A lysine in a helix of the target, an FCD domain-containing protein from Neiella, stood where the helices of a 63-residue minibinder converged. The first helix laid a phenylalanine against it, the second offered a backbone hydrogen bond, and the third met its charge with an aspartate.

Target sequence: MSYQQSERVSAYFVTLHERLLAFYRKVQHGDVDELLRNQTQGYIQAGLVLSVLDKDGARACMEKAHFEVFQQTIDERLEYKQYKLDLLNAIESGDEALLQQPAISRKYRVTQ

Starting binder: MSIKEFRELLKIYKEAKKESEEESKKGGKGEEDELDFLILSVYLAADEVDYILDKEIKKKLKQ

That lysine was target K81, and its partners were binder F6, A45 and D50. Helix 2 also lay across target Y24, I44 and L48, while helix 3 ran past target K84, L88, I91 and Y108. Every structure and binding effect described here was predicted by computation rather than measured.

Each variant was made from, and compared with, the parent, meaning the best design up to that point. Residues belong to the binder unless marked as the target's.

## Variant 1

D36->F with Y51->K was predicted to boost binding. In helix 2, D36 had hydrogen bonded to target Q45, whereas F36 found no lasting partner. Position 51 in helix 3 had none before or after. Elsewhere, L38 settled against target M62 and E34 against target K55, so the benefit may have come indirectly from the seating of helix 2. Both mutations were carried forward.

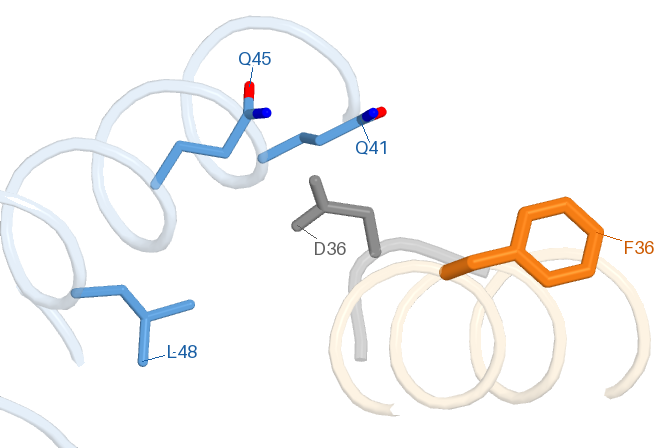
D36->F near target Q41, Q45 and L48, with the old side chain in gray, the new one in orange and target residues in blue. These views use one predicted model apiece and draw its polar contacts as dashes; the text counts only contacts that most of the models share.

## Variant 2

The helix 3 pair V49->E and D50->E scored far below the parent and was dropped. E50 kept the salt bridges to target K81 and K84, but its packing moved from target K81 to target Y80 and K84. E49 lost the valine's faint contact with target K81, and the D47 backbone released the same lysine. Retaining the charge at position 50 was evidently not enough, though either mutation could have been responsible.

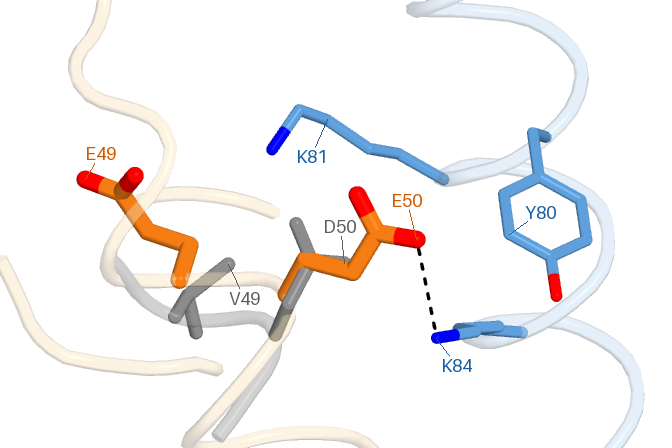
D50->E and V49->E beside target Y80, K81 and K84.

## Variant 3

K17->R and E56->V were together predicted to diminish binding. In helix 1, R17 preserved the salt bridge to target D75 but brought its positive charge near target R59, a plausible source of repulsion. In helix 3, V56 rested on target L88 as the glutamate had. The parent was retained.

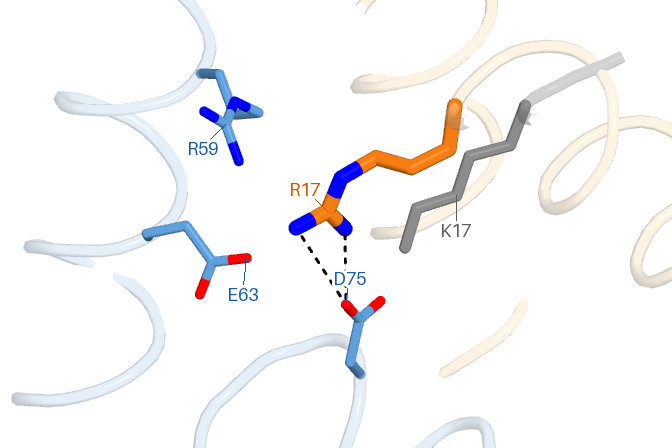
K17->R with target R59, E63 and D75.

## Variant 4

Combining G30->E with I57->L was predicted to be strongly damaging. Loop position 30 engaged the target in neither form. In helix 3, I57 had nestled among target K84, L87, L88 and Y108, and leucine no longer reached the tyrosine. The isomers branch at different carbons, so shape may have mattered, although replacing a flexible loop glycine could also have been costly. Neither mutation was kept.

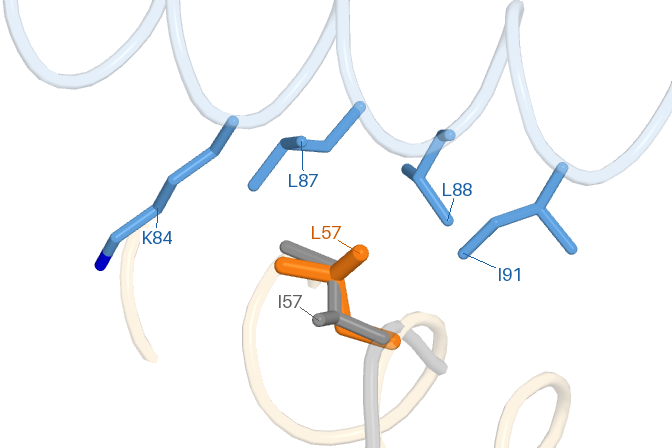
I57->L among target K84, L87, L88 and I91, with the old binder laid onto the new pose.

## Variant 5

F37->I, D47->S and E48->Q scored above the parent as a set. Position 37 in helix 2 stayed out of the interface, and loop residue S47 preserved the backbone hydrogen bond to target K81. At the start of helix 3, Q48 added target G30 to the existing contact with target V32.

Elsewhere, the A45 backbone bonded to target K81, I57 reached target I91 and K60 met target L88. Neutral side chains may have suited the uncharged loop residues of the target better than acids, but no mutation was tested alone. This variant became the parent.

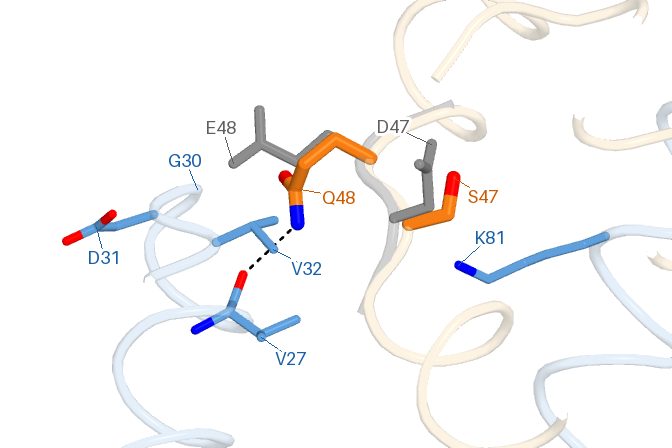
E48->Q and D47->S near target V27, G30, D31, V32 and K81.

## Variant 6

Y43->T with A45->I, both in helix 2, was predicted to be damaging. Threonine gave up the tyrosine's packing against target R37. I45 pressed against target I74, R77 and L78, but lacked the alanine's backbone hydrogen bonds to target R77 and K81, and S47 lost its backbone bond too. Extra bulk may have held the main chain away from its partners. The pair was discarded.

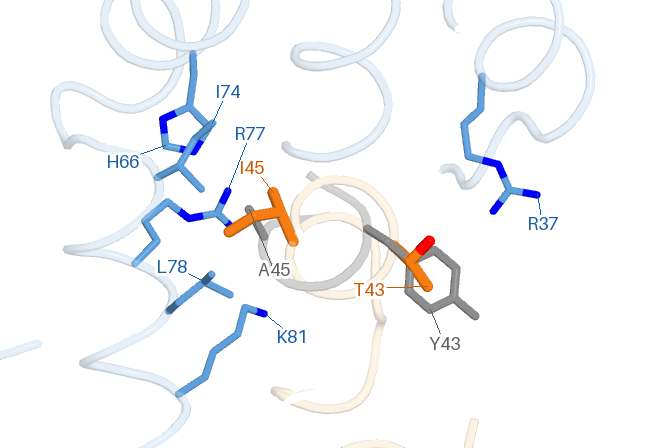
A45->I and Y43->T with target R37, H66, I74, R77, L78 and K81.

## Variant 7

V49->Y and K51->N were predicted to diminish binding sharply, and the parent stood. Y49 only grazed target K81, as valine had, and N51 lost a marginal contact with target G30. Farther along helix 3, I57 left target I91 and K60 left target L88. These modest changes did not readily explain so large a decline.

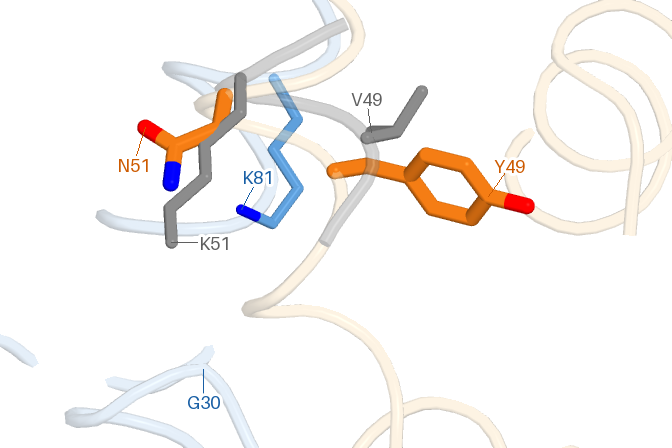
V49->Y and K51->N near target G30 and K81.

## Variant 8

With L10->V and K17->D in helix 1, the design scored far below the parent. The shorter valine only brushed target Q82, where leucine had packed. D17 lost the salt bridge to target D75, as expected when an acid replaces the positive partner, and E34 lost its bridge to target R59. Both reduced reach and reversed charge probably contributed. Neither was carried forward.

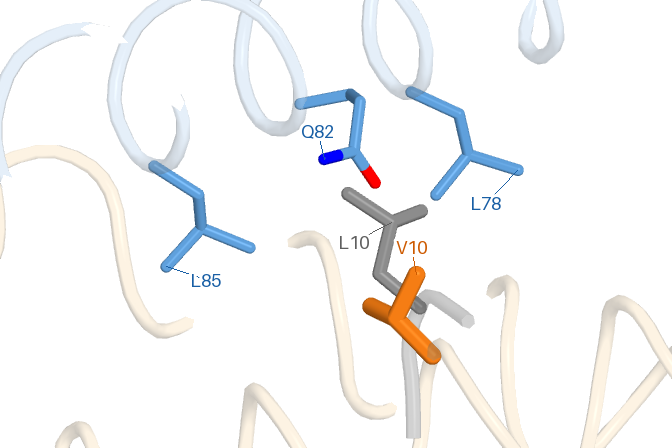
L10->V beside target L78, Q82 and L85.

## Variant 9

Y43->P plus I57->G was predicted to be severely damaging. P43 exchanged target R37 for contacts with target Y24, H66 and R77, while G57 had no side chain to fill the isoleucine's place around target L87 and L88. The binder shifted on the target. Proline and glycine both tend to destabilize helices, which may have compounded the lost packing. The parent was unchanged.

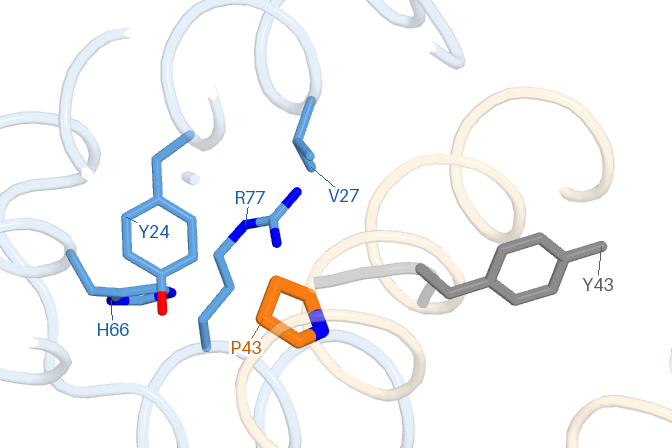
Y43->P near target Y24, V27, H66 and R77, with the old binder superimposed on the new pose.

## Variant 10

The helix 2 mutations L38->F and A46->D were predicted to diminish binding greatly and were set aside. F38 kept target A58 and M62 but traded target R59 for target I44. A46 had fitted against target F23 and V27, whereas aspartate lay against target V32 and made a backbone bond to target K81 as S47 lost its own. A charged group was probably a poor match for the alanine's nonpolar niche, though the larger ring at 38 may have shared the blame.

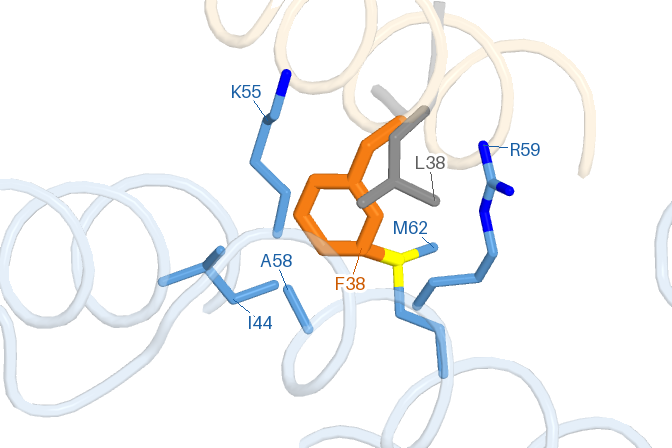
L38->F among target I44, K55, A58, R59 and M62.

## Variant 11

A45->W together with S47->Q scored far below the parent. The backbone hydrogen bonds from these positions to target R77 and K81 disappeared, and the binder moved. W45 merely skimmed target R37, while Q47 found target V27 and a hydrogen bond to target R77. As with isoleucine earlier, the result suggested little room for bulk at position 45. The parent stayed.

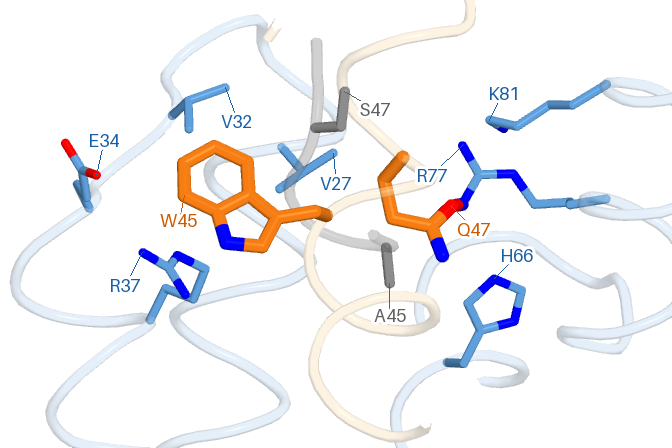
A45->W and S47->Q near target V27, R37, R77 and K81, with the old binder laid onto the new pose.

## Variant 12

I3->V and K58->R were predicted to be tolerated, scoring about level with the parent. In helix 1, V3 lost the packing against target L88. In helix 3, R58 stayed on target Y108 and hydrogen bonded to the backbone of target K107, though near that lysine's like charge. The A45 bond to target K81 and the K60 contact with target L88 also vanished, suggesting that neither was essential. Without a gain, the mutations were not adopted.

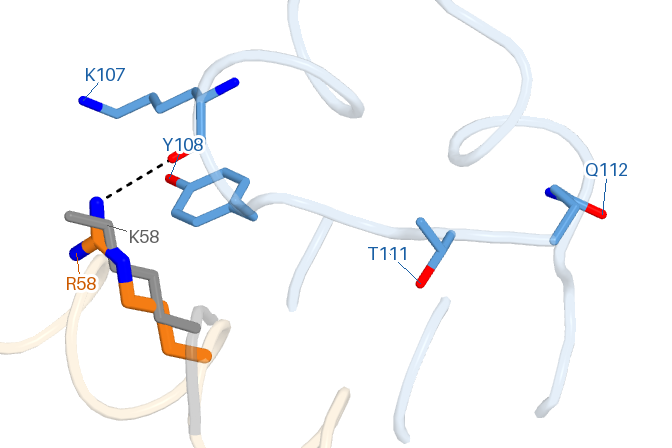
K58->R with target K107, Y108, T111 and Q112.

## Variant 13

D50->A with I57->W was predicted to be highly damaging and was rejected. In the parent, D50 paired with target K81 and K84, and I57 sat within the patch around target L87, I91 and Y108. The variant could not be placed reliably on the target, so its contacts were unknown. Lost charge pairing and an oversized ring were both plausible causes.

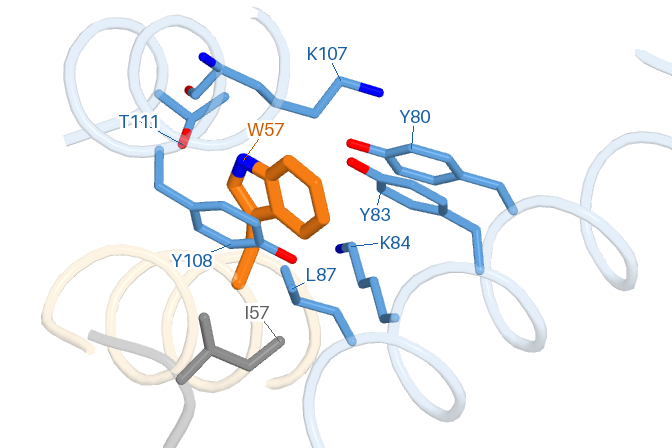
I57->W near target K84, L87, K107 and Y108, with the variant laid onto the parent's pose.

## Variant 14

The triple mutant E22->K, S41->K and K62->Y scored far below the parent, which was kept. Positions 22 and 62 had no stable target partners in either design. In helix 2, S41 had lightly touched target I74 and L78, and K41 instead grazed target Q41. The binder shifted, separating E34 and L38 from target R59 and L35 from target L48. The contacts did not reveal which mutation drove the move.

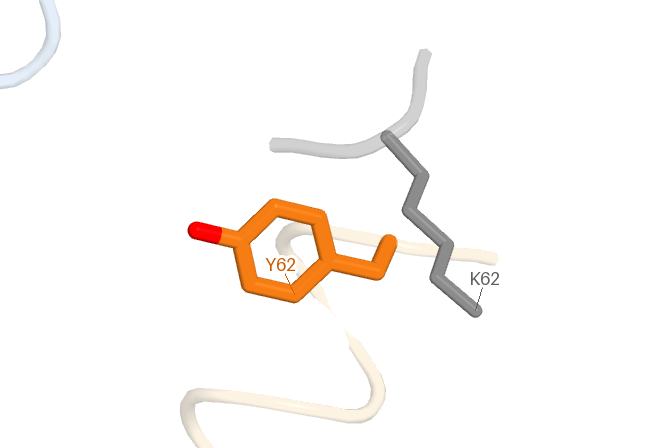
K62->Y, with no target residue near enough to be drawn.

## Variant 15

L35->A, K58->E and K62->Y were predicted to diminish binding substantially. In helix 2, alanine scarcely reached target L48, which leucine had covered. E58 still lay against target Y108, and Y62 gained a hydrogen bond to that residue's backbone. Lost hydrophobic packing was one likely cost, but Y62 had now appeared in two poorly scoring variants and could not be cleared. None of the three was retained.

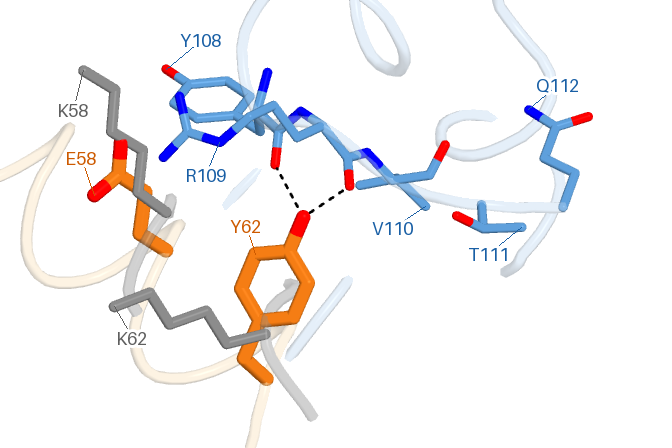
K58->E and K62->Y beside target Y108, R109, V110, T111 and Q112.

## Variant 16

Pairing E31->Y with L53->I gave a design that scored far below the parent. Position 31 in helix 2 went from a glancing contact with target K55 to packing against target L48. I53 kept the leucine's partners, target K84, L85 and L88, yet one turn along helix 3, I57 lost target K84 and Y108. Branching nearer the backbone may have nudged that helix, although the tyrosine's role was unresolved. Both were dropped.

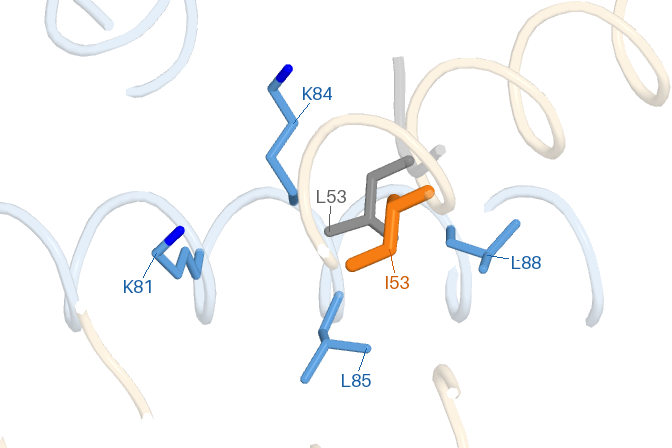
L53->I among target K81, K84, L85 and L88.

## Variant 17

R7->K and D50->Q were predicted to be very damaging. In helix 1, K7 remained on target L85 but lacked the arginine's hydrogen bond to target N89. Neutral Q50 lost the salt bridges to target K81 and K84 and lay against target Y80, while I57 and L61 came off target Y108. Every replacement of D50 had fared badly, suggesting that both its length and charge mattered, though each came with another mutation. The parent remained.

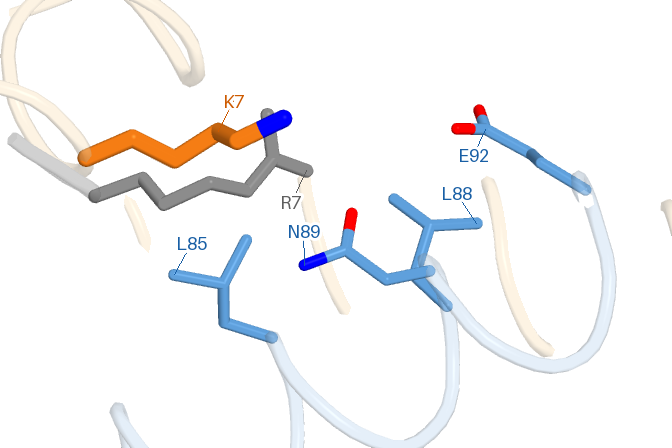
R7->K with target L85, L88, N89 and E92.

## Variant 18

I39->F with S41->K, both in helix 2, was predicted to be advantageous. Where I39 had hardly reached target Q41, the phenyl ring spread over target Q41, I44 and M62. K41 replaced the serine's faint contacts with packing against target I74 and a salt bridge to target D75, a natural use of lysine's nonpolar stem and charged tip.

The same lysine had made neither contact in variant 14, so its value appeared to depend on the accompanying mutations. Both changes entered the new parent.

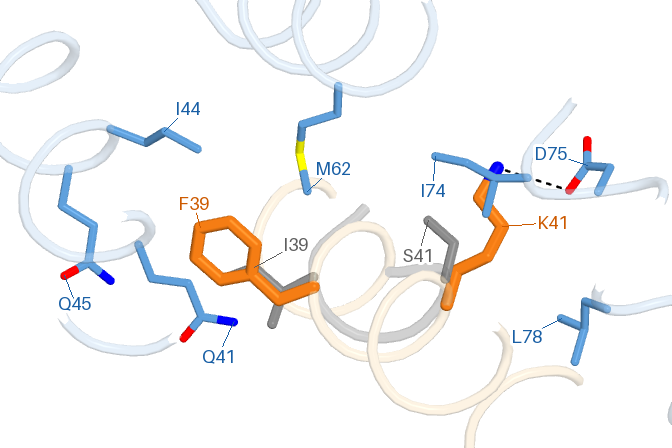
I39->F and S41->K with target Q41, I44, M62, I74 and D75.

## Variant 19

K60->D and L61->F, near the end of helix 3, scored far below the parent and were not kept. D60 still touched target I91 but placed a negative charge beside target E92, where lysine had packed. F61 held target I91 and gained target L87 at the expense of target L99 and Y108. The binder shifted, perhaps through a mix of repulsion and poorer fit.

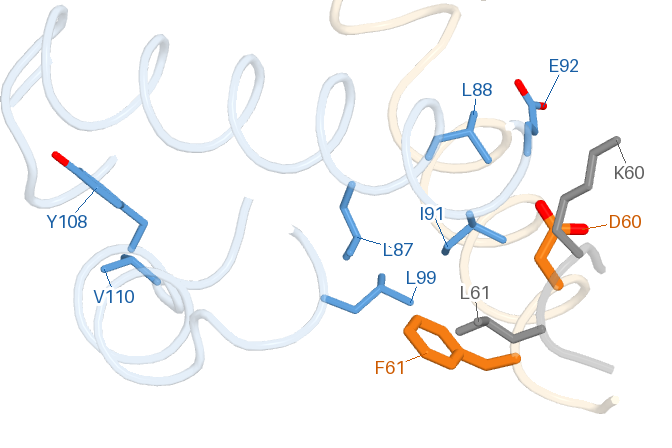
L61->F and K60->D near target L87, I91, E92, L99 and Y108, with the old binder overlaid on the new pose.

## The final design

Variant 18 was the best design overall and scored far above the start. It carried D36->F, F37->I, I39->F, S41->K, D47->S, E48->Q and Y51->K, and its interface was predicted with confidence.

Final binder: MSIKEFRELLKIYKEAKKESEEESKKGGKGEEDELFILFLKVYLAASQVDKILDKEIKKKLKQ

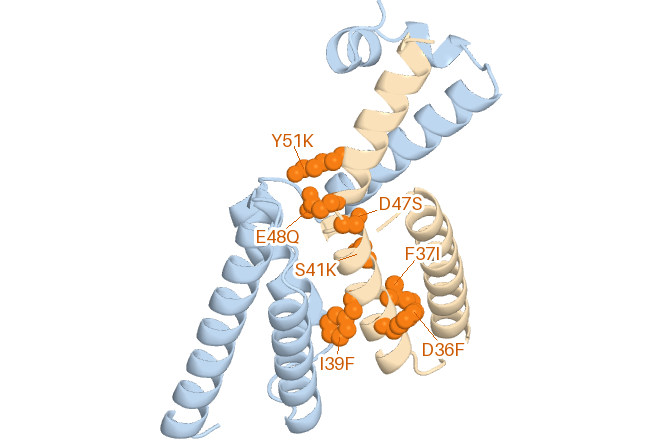
The whole final complex, with the target in pale blue, the binder in pale orange and side chains that differ from the start as orange spheres.

## What the predictions favored

Because mutations always came in groups, the preferences at single positions were inferences. Along helix 3, the predictions favored aspartates at 50 and 54 facing the target's K81 and K84, with aliphatic L53, I57 and L61 covering the strip formed by target L85, L87, L88, I91, L99 and Y108. Helix 1 supported this with F6 and L10 for packing and R7 for a hydrogen bond to target N89.

On helix 2, they favored substantial hydrophobic side chains at 35, 38 and 39 against target L48, M62 and I44, along with Y43 on target R37 and, in the company of F39, a lysine at 41 reaching target D75. Near the turn, the preferred design had alanines at 45 and 46 and neutral polar residues at 47 and 48, with its backbone close enough to bond to target R77 and K81.

The models argued against bulk at 45, charge at 46, shortening L10 or L35, and helix-breaking residues in the interface. They also disfavored acids at 17 and 60, near target D75 and E92, and every variant that replaced D50, L53 or I57, even with a close chemical relative.